# Editing a nanobody against a bacterial PqqD family protein

The target, a bacterial PqqD family protein: MEFKKNVQVRKEKFGTVIFETLKEKVFVTNETGAEIIERLKEKKTPDVIVNELASLYGASKEAIANDVNCFIENMIDQEVLAR

The starting nanobody, numbered sequentially along its chain: EVQLVESGGGLVQPGGSLRLSCAASGRISSNLVFAWFRQAPGQEREFVAGIGWAGDFTLYADSVRGRFTNSRDNSKNTLYLQMNSLRAEDTAVYYCAAFRLSPHVRPLDSGRADYWGQGTLVTVSS

Predicted starting complex, target first:
Amino acid sequence: MEFKKNVQVRKEKFGTVIFETLKEKVFVTNETGAEIIERLKEKKTPDVIVNELASLYGASKEAIANDVNCFIENMIDQEVLAR
Amino acid sequence: EVQLVESGGGLVQPGGSLRLSCAASGRISSNLVFAWFRQAPGQEREFVAGIGWAGDFTLYADSVRGRFTNSRDNSKNTLYLQMNSLRAEDTAVYYCAAFRLSPHVRPLDSGRADYWGQGTLVTVSS
């Protein structure tokens, strides 16, 4: 999975801002979404992301996996992330 | 609940300036991002400028970049849009909007705002 070429990501205190520069679209997410985005930028797999975030938040891997998978699907639907 | 009230609109000549205000009240929290939209007659609402809770994020549509300045006074829970070098095409109803942050990716577009003000009319005409 890779970010689309016309996508820029900027970390902010509230989370992350995502710029899609071709159609001039802006997206936002909170700090949890920002943690997922950081790990996607590092080319980590969903399984690695789930393990790290479950440890970070002290949450079940099942709940985190649902959140991570939904986040990734949402980014693909928004044409921010490519399969 | 969040309430947004815009003010500062009016009639101005081309090349003139106006400053719009958006007073925010209610359950204001750091999980909100604010944006200005505008709607010209017969057009859809379009994004104008965005600003984060503490003023740590600003973004402008290309059509207004360099002419409009977005800002926030946290002590007054008030957003400002300073509009300079106004043109006839800037004529529109200007709306303040708020977006609630979530762990999902949320577009900052008119279909996704959680709260809207009632709008303030800006007319640029000689």

All structures and binding effects described here are computed predictions, and none has been measured.

## Step 1: Thr58Ile

Thr58Ile, in the binder's CDR2 loop, scores level with the starting design, which remains the baseline. Thr58 only grazes the target's Arg10, and isoleucine finds no lasting partner, so the extra hydrophobic surface appears to go unused. Binder Pro103 loses a backbone hydrogen bond to target Thr29 at no evident cost.

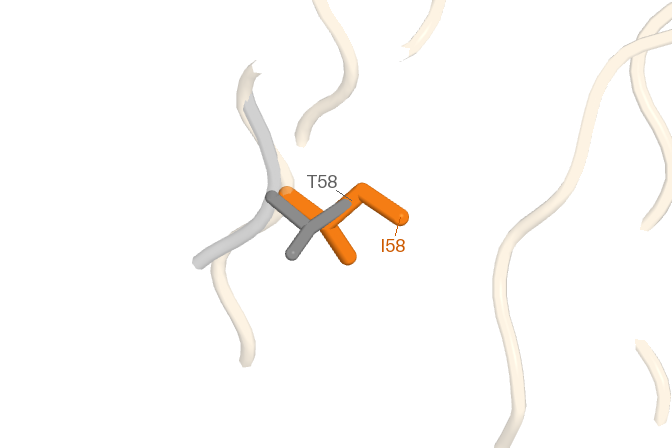
Thr58Ile, with the old side chain gray and the new one orange; target residues, blue in close-ups, are too distant to be drawn here. Throughout, dashed lines are the polar contacts of just the one model drawn; only those that persist from model to model count as bonds in the text.

## Step 2: Val105Pro

Predicted affinity is higher with Val105Pro, in CDR3, and this becomes the baseline. Valine sits against a hydrophobic patch formed by the target's Ile18, Phe27, Phe71 and Met75. Proline keeps these partners and adds Thr29, though a backbone hydrogen bond to target Asn74 disappears. Next door, binder His104 trades its backbone bond to Thr29 for contact with target Cys70. The proline ring may steady the loop while still covering the patch.

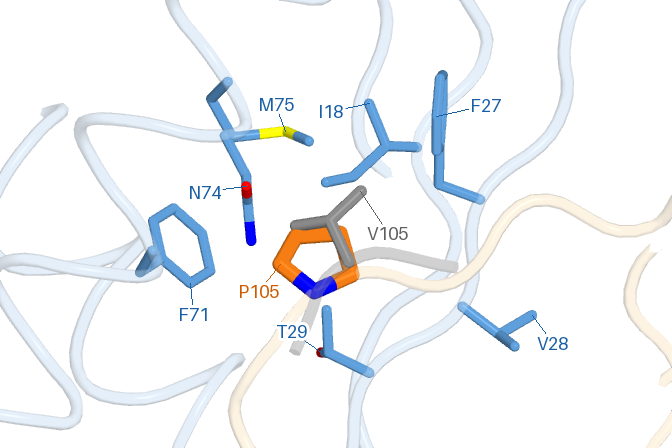
Val105Pro among target residues including Ile18, Phe27, Thr29, Phe71 and Met75.

## Step 3: Ser102Val

Ser102Val leaves predicted affinity about the same and is not kept. Either residue at this CDR3 position pairs its backbone with that of target Asn30, and valine adds a backbone hydrogen bond to target Thr29. These bonds use the binder's main chain, which may explain why the swap is tolerated in this baseline.

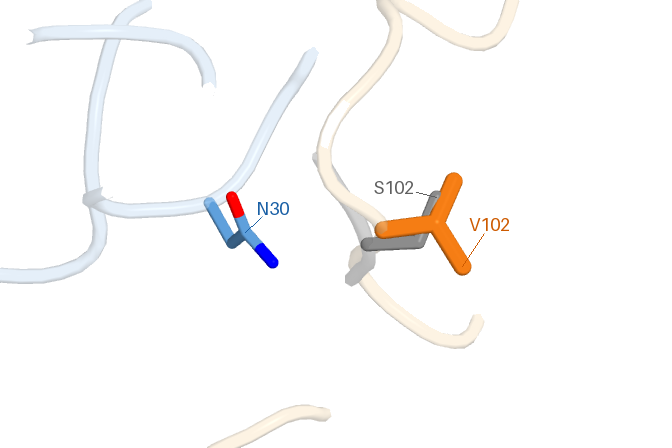
Ser102Val beside the target's Asn30.

## Step 4: Leu108Ile

With Leu108Ile, also in CDR3, the design ranks alongside the baseline, which stays in place. Leucine makes a main-chain hydrogen bond with target Val26 and rests against Val28. Isoleucine preserves both and also leans on Val26. Either isomer seems to suit this nonpolar stretch of target strand.

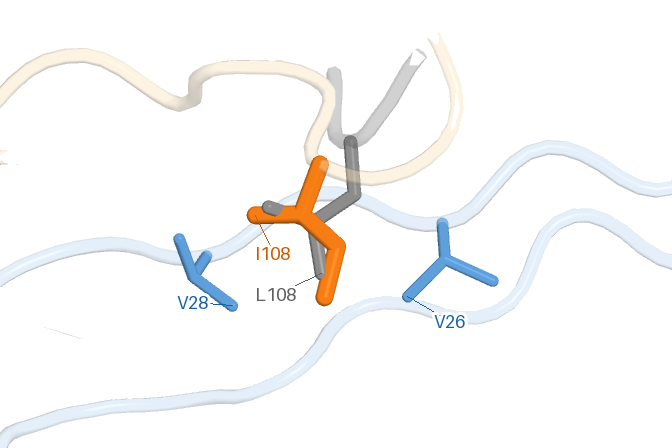
Leu108Ile with target Val26 and Val28.

## Step 5: Leu101Ile + Arg106Pro

The CDR3 pair Leu101Ile + Arg106Pro scores far below the baseline and is dropped. Beforehand, Leu101 nestles against the target's Phe14, Val28, Thr29 and Asn30, while Arg106 pairs backbones with Val28. The variant cannot be placed reliably, so its contacts are unknown. Proline lacks an amide hydrogen and could disrupt that pairing, but this step alone cannot separate the edits.

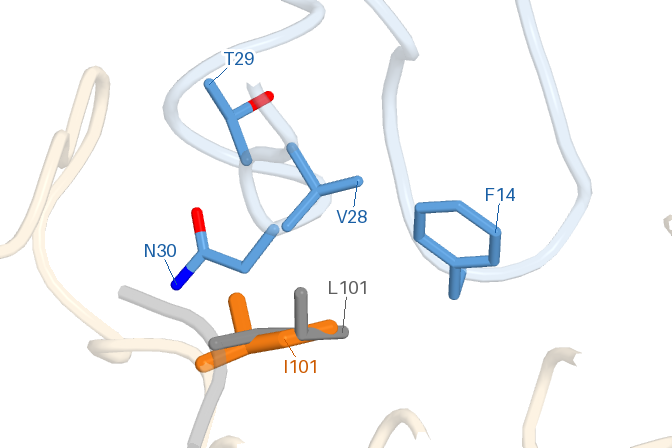
Leu101Ile, with the variant laid onto the earlier pose, near target Phe14, Val28, Thr29 and Asn30.

## Step 6: Arg106Phe

Arg106Phe is predicted to bind about as tightly as the baseline, so arginine stays. The backbone bond with target Val28 survives, and the new ring also touches that valine, while binder Pro105 loses contact with target Phe27. That such different side chains fare alike suggests this position works mainly through its backbone.

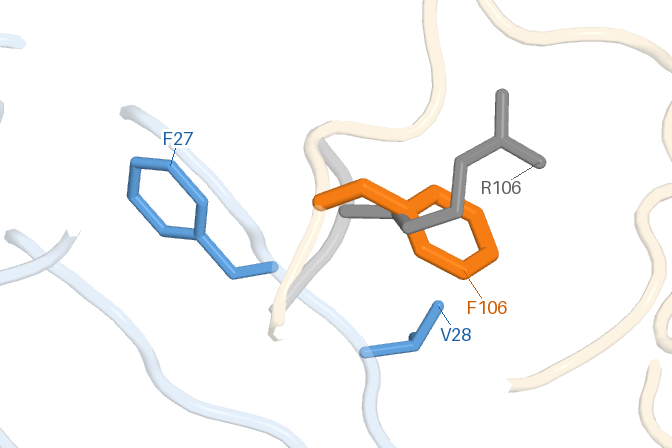
Arg106Phe next to target Phe27 and Val28.

## Step 7: Leu101Phe

Predicted affinity is far lower with Leu101Phe, and the edit is discarded. Leucine's contacts with target Phe14, Val28, Thr29 and Asn30 give way to a complex too uncertain to interpret. Phenylalanine is also hydrophobic, so the likely trouble is shape: its broad, rigid ring may not fit the space leucine occupies.

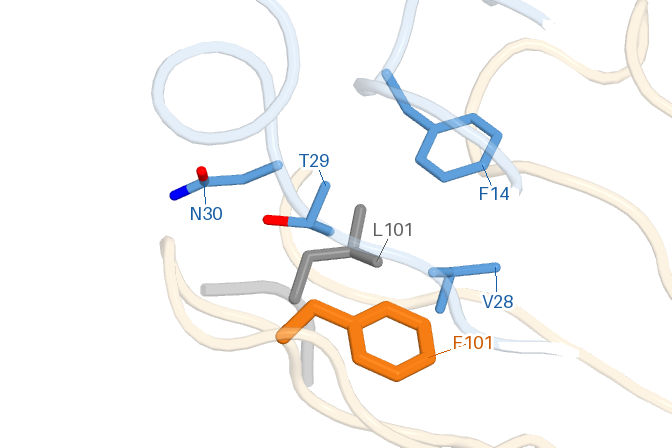
Leu101Phe with the target's Phe14, Val28, Thr29 and Asn30.

## Step 8: Leu59Ile + Leu108Ile

Together, Leu59Ile + Leu108Ile rank about even with the baseline, and neither is carried forward. In CDR2, residue 59 keeps target Val26 and adds Phe19. Ile108 again lies against target Val26 and Val28, and binder Asp109 now reaches target Lys25. Touching more of the target does not by itself improve a design.

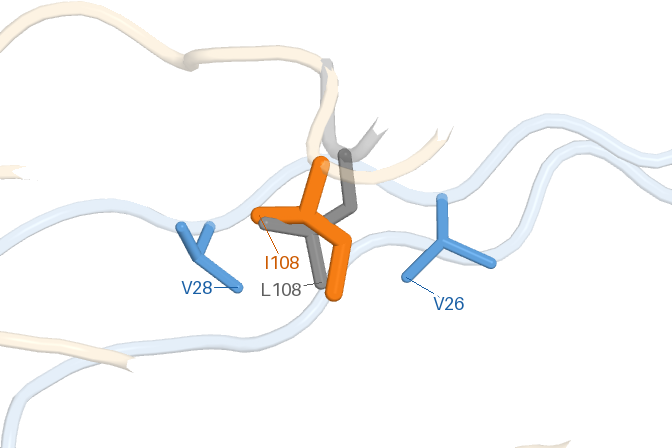
Leu108Ile, one edit of the pair, beside target Val26 and Val28.

## Step 9: Leu101Lys + Pro107Gln

Leu101Lys + Pro107Gln is predicted to bind far more weakly, leaving the baseline unchanged. Lys101 still meets target Phe14, Thr29 and Asn30 but loses Val28, which binder Val33 now touches. Gln107, further along CDR3, keeps proline's contact with target Phe27 and adds Lys25. Placing a charge in the largely nonpolar site around residue 101 is a plausible cost, although either edit could contribute.

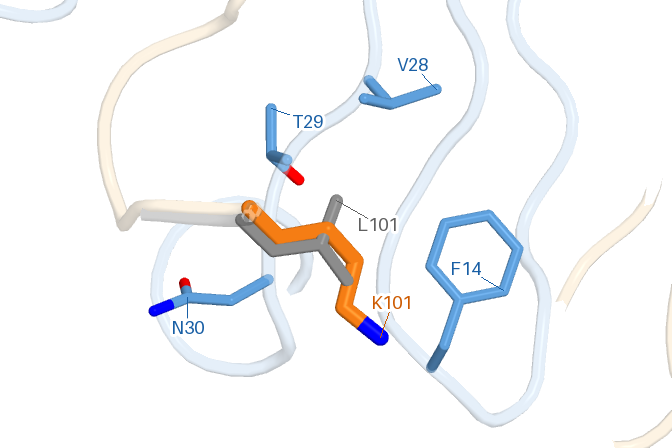
Leu101Lys amid target Phe14, Val28, Thr29 and Asn30.

## Step 10: Leu101Ile

On its own, Leu101Ile scores much like the baseline and is not adopted. Isoleucine reaches the same target residues as leucine, though binder Pro105 slips away from target Phe27. An aliphatic side chain of equal size evidently serves here. This points to Arg106Pro, alone or in combination, as the source of the large drop in step 5.

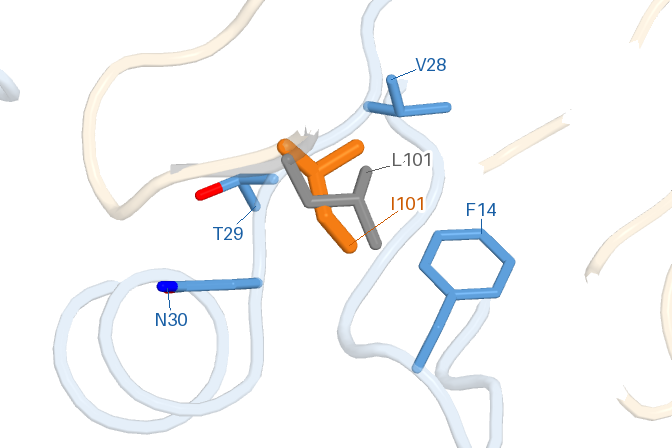
Leu101Ile against target Phe14, Val28, Thr29 and Asn30.

## Step 11: Leu108Lys

Leu108Lys ranks far worse and is set aside. The binder shifts on the target, and residue 108's backbone bond moves from target Val26 to Val28. Binder Leu101, Ser102 and Pro103 all lose hold of target Asn30, while the binder's framework Glu46 ends up near the like-charged target Glu24. Lysine probably suits the two valines poorly, unsettling a loop that leucine or isoleucine holds in register.

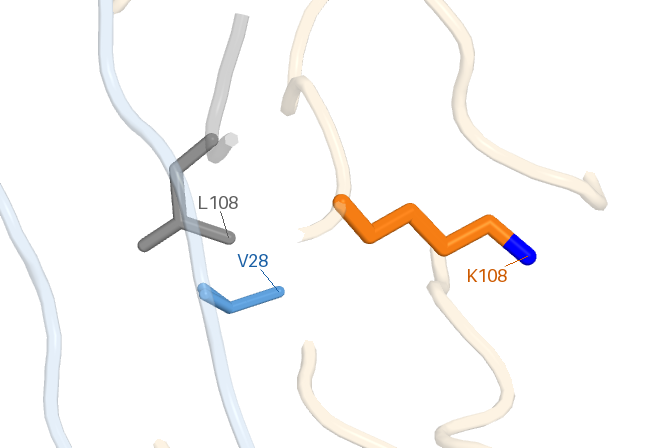
Leu108Lys near target Val28, with the old binder laid onto the new pose.

## Step 12: Pro107Gly

Pro107Gly makes no real difference to predicted affinity, and the baseline stands. Proline rests on the target's Phe27, whereas glycine only brushes Val26 and Phe27. Neither the ring's packing nor its stiffness appears essential at this position.

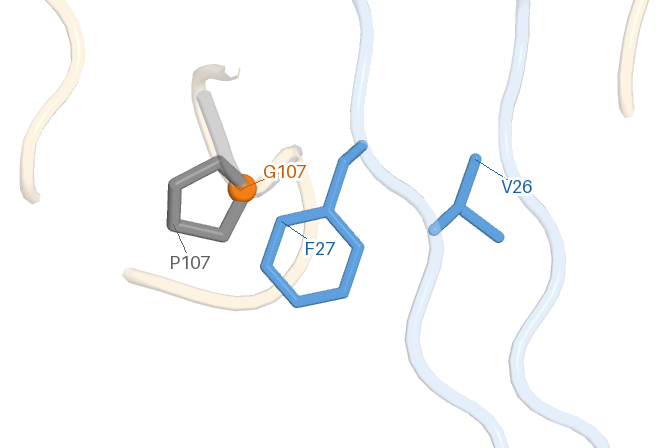
Pro107Gly alongside target Val26 and Phe27.

## Step 13: Asp56Leu

The CDR2 edit Asp56Leu scores below the baseline and is not kept. Aspartate lies close to the target's Glu12, another negative charge. Leucine removes that apparent repulsion but hardly reaches the glutamate. The contacts do not explain the decline, though leaving a hydrophobic side chain exposed may play a part.

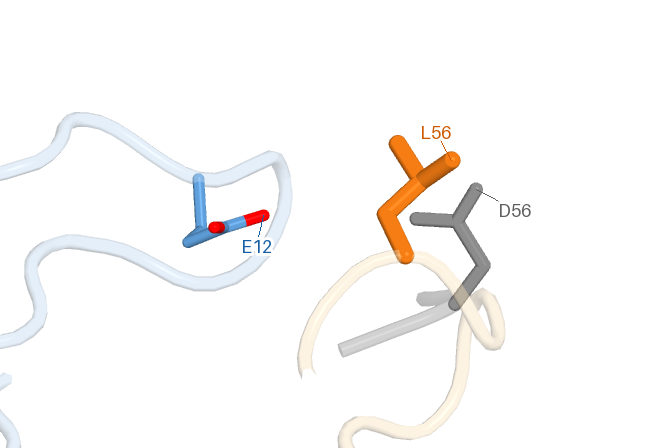
Asp56Leu near the target's Glu12.

## Step 14: His104Asn + Pro107Glu

His104Asn + Pro107Glu is predicted to bind more tightly, and both CDR3 edits join the baseline. Histidine lies against Asp67 and Cys70 on a target helix; asparagine leaves Asp67, keeps Cys70 and hydrogen-bonds to Asn74. Glu107 retains target Phe27 and adds Lys25, while binder Pro105 loses Phe27. Both the new hydrogen bond and an acid beside a lysine could help, but neither edit is tested alone.

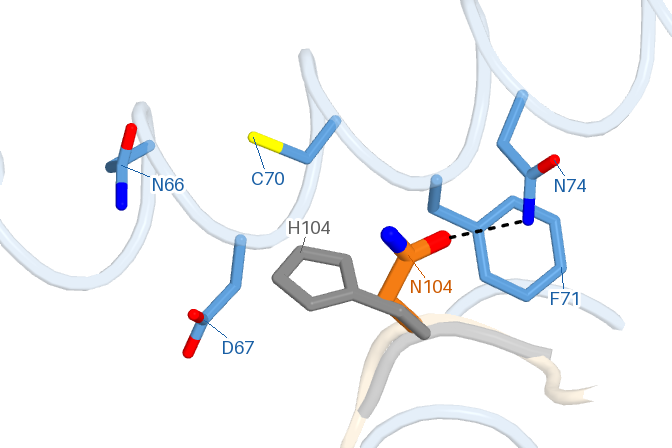
His104Asn with target Asn66, Asp67, Cys70, Phe71 and Asn74.

## Step 15: Ser102Val

Applied to the updated baseline, Ser102Val ranks far worse, so serine stays. Serine's backbone bonds to target Thr29 and Asn30, but the valine variant yields no trustworthy placement to compare. The same edit was neutral in step 3, before His104Asn + Pro107Glu. Perhaps the altered loop accommodates a branched residue less easily; either way, tolerance in one design need not transfer to another.

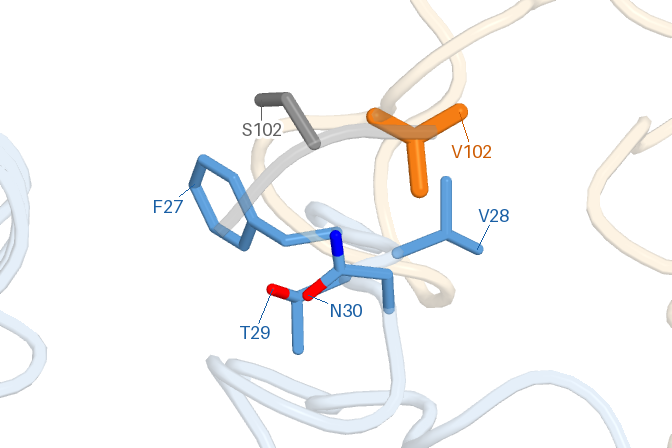
Ser102Val, with the variant laid onto the earlier pose, beside target Phe27, Val28, Thr29 and Asn30.

## Step 16: Gly111Ser

Gly111Ser scores above the baseline and is carried forward. Neither residue at this CDR3 position makes lasting contact with the target. Elsewhere, binder Asp56 is no longer close to target Glu12, and binder Phe57 loses contact with target Arg10. The contacts offer no clear cause, though replacing flexible glycine may help the loop hold its shape.

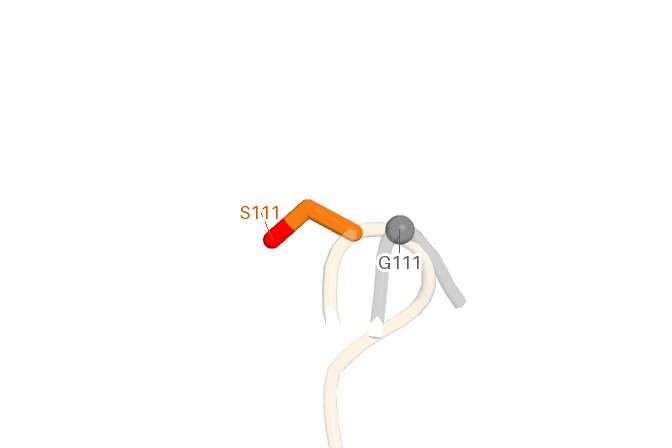
Gly111Ser, with no target residue near enough to draw.

## Step 17: Pro105Thr

With Pro105Thr, predicted affinity is far lower, and proline is retained. Threonine keeps target Thr29, Phe71 and Met75 and adds hydrogen bonds to Asn74 and Gln78, but loses Ile18. Binder Asn104 also loses its contact with target Cys70 and its bond to Asn74. The new polar bonds apparently cannot repay poorer hydrophobic packing and a disturbed neighbor.

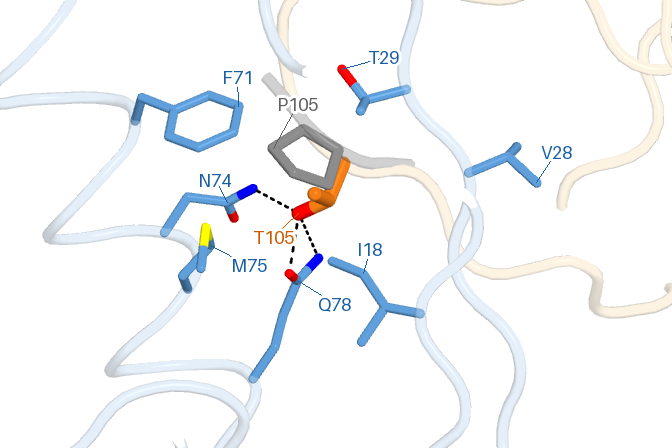
Pro105Thr among target residues including Ile18, Phe71, Asn74, Met75 and Gln78.

## Step 18: Leu101Val

Leu101Val ranks worse than the baseline and is dropped. Valine still touches target Phe14, Val28, Thr29 and Asn30, but with one carbon fewer than leucine or isoleucine it probably fills the site less well. Binder Asp56 also returns to the vicinity of the like-charged target Glu12 and touches Lys13.

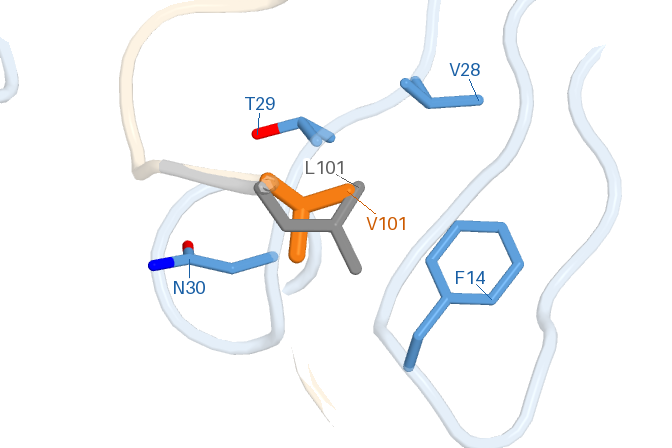
Leu101Val facing target Phe14, Val28, Thr29 and Asn30.

## The best design: His104Asn + Val105Pro + Pro107Glu + Gly111Ser

The baseline from step 16 is the best overall. It ranks far better than the starting nanobody, and its interface is predicted with confidence.

Its sequence: EVQLVESGGGLVQPGGSLRLSCAASGRISSNLVFAWFRQAPGQEREFVAGIGWAGDFTLYADSVRGRFTNSRDNSKNTLYLQMNSLRAEDTAVYYCAAFRLSPNPRELDSSRADYWGQGTLVTVSS

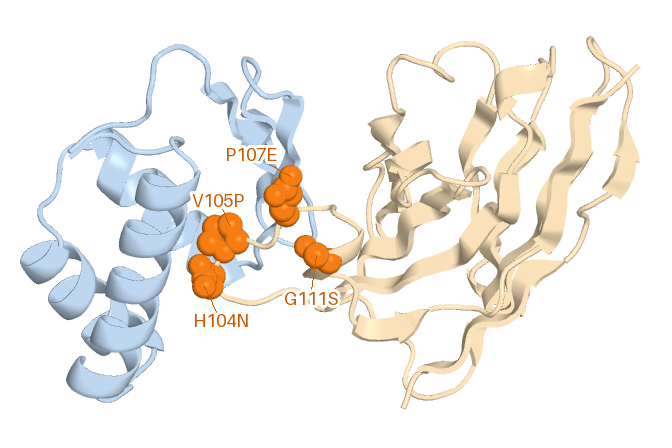
The whole final complex, with the target pale blue, the binder pale orange and side chains that differ from the start as orange spheres.

## What this target wants from a binder

The predictions favor a CDR3 that runs along the target's strand, with binder Ser102, Arg106 and Leu108 pairing backbones with target Asn30, Val28 and Val26, respectively. Outside that loop, binder Val33 and Phe57 cover target Phe14, and binder Leu59 meets target Val26.

Nonpolar side chains of suitable shape appear to anchor the loop. Binder positions 101 and 108 do best with leucine or isoleucine. Position 105 favors proline over valine against the target's Ile18, Phe71 and Met75.

Around these anchors, the predictions favor binder Asn104 and Glu107 as a pair, facing target Asn74 and Lys25, along with serine at 111, away from the interface. Position 106 accepts arginine or phenylalanine, and 107 tolerates glycine.

The predictions argue against phenylalanine or valine at 101, threonine at 105, lysine at 108 and leucine at 56, and against valine at 102 once Asn104 and Glu107 are present. Proline at 106 and lysine at 101 are also suspect, though each appears only with a second edit. Overall, they reward preserved backbone pairing and well-fitted anchors more than simply adding contacts.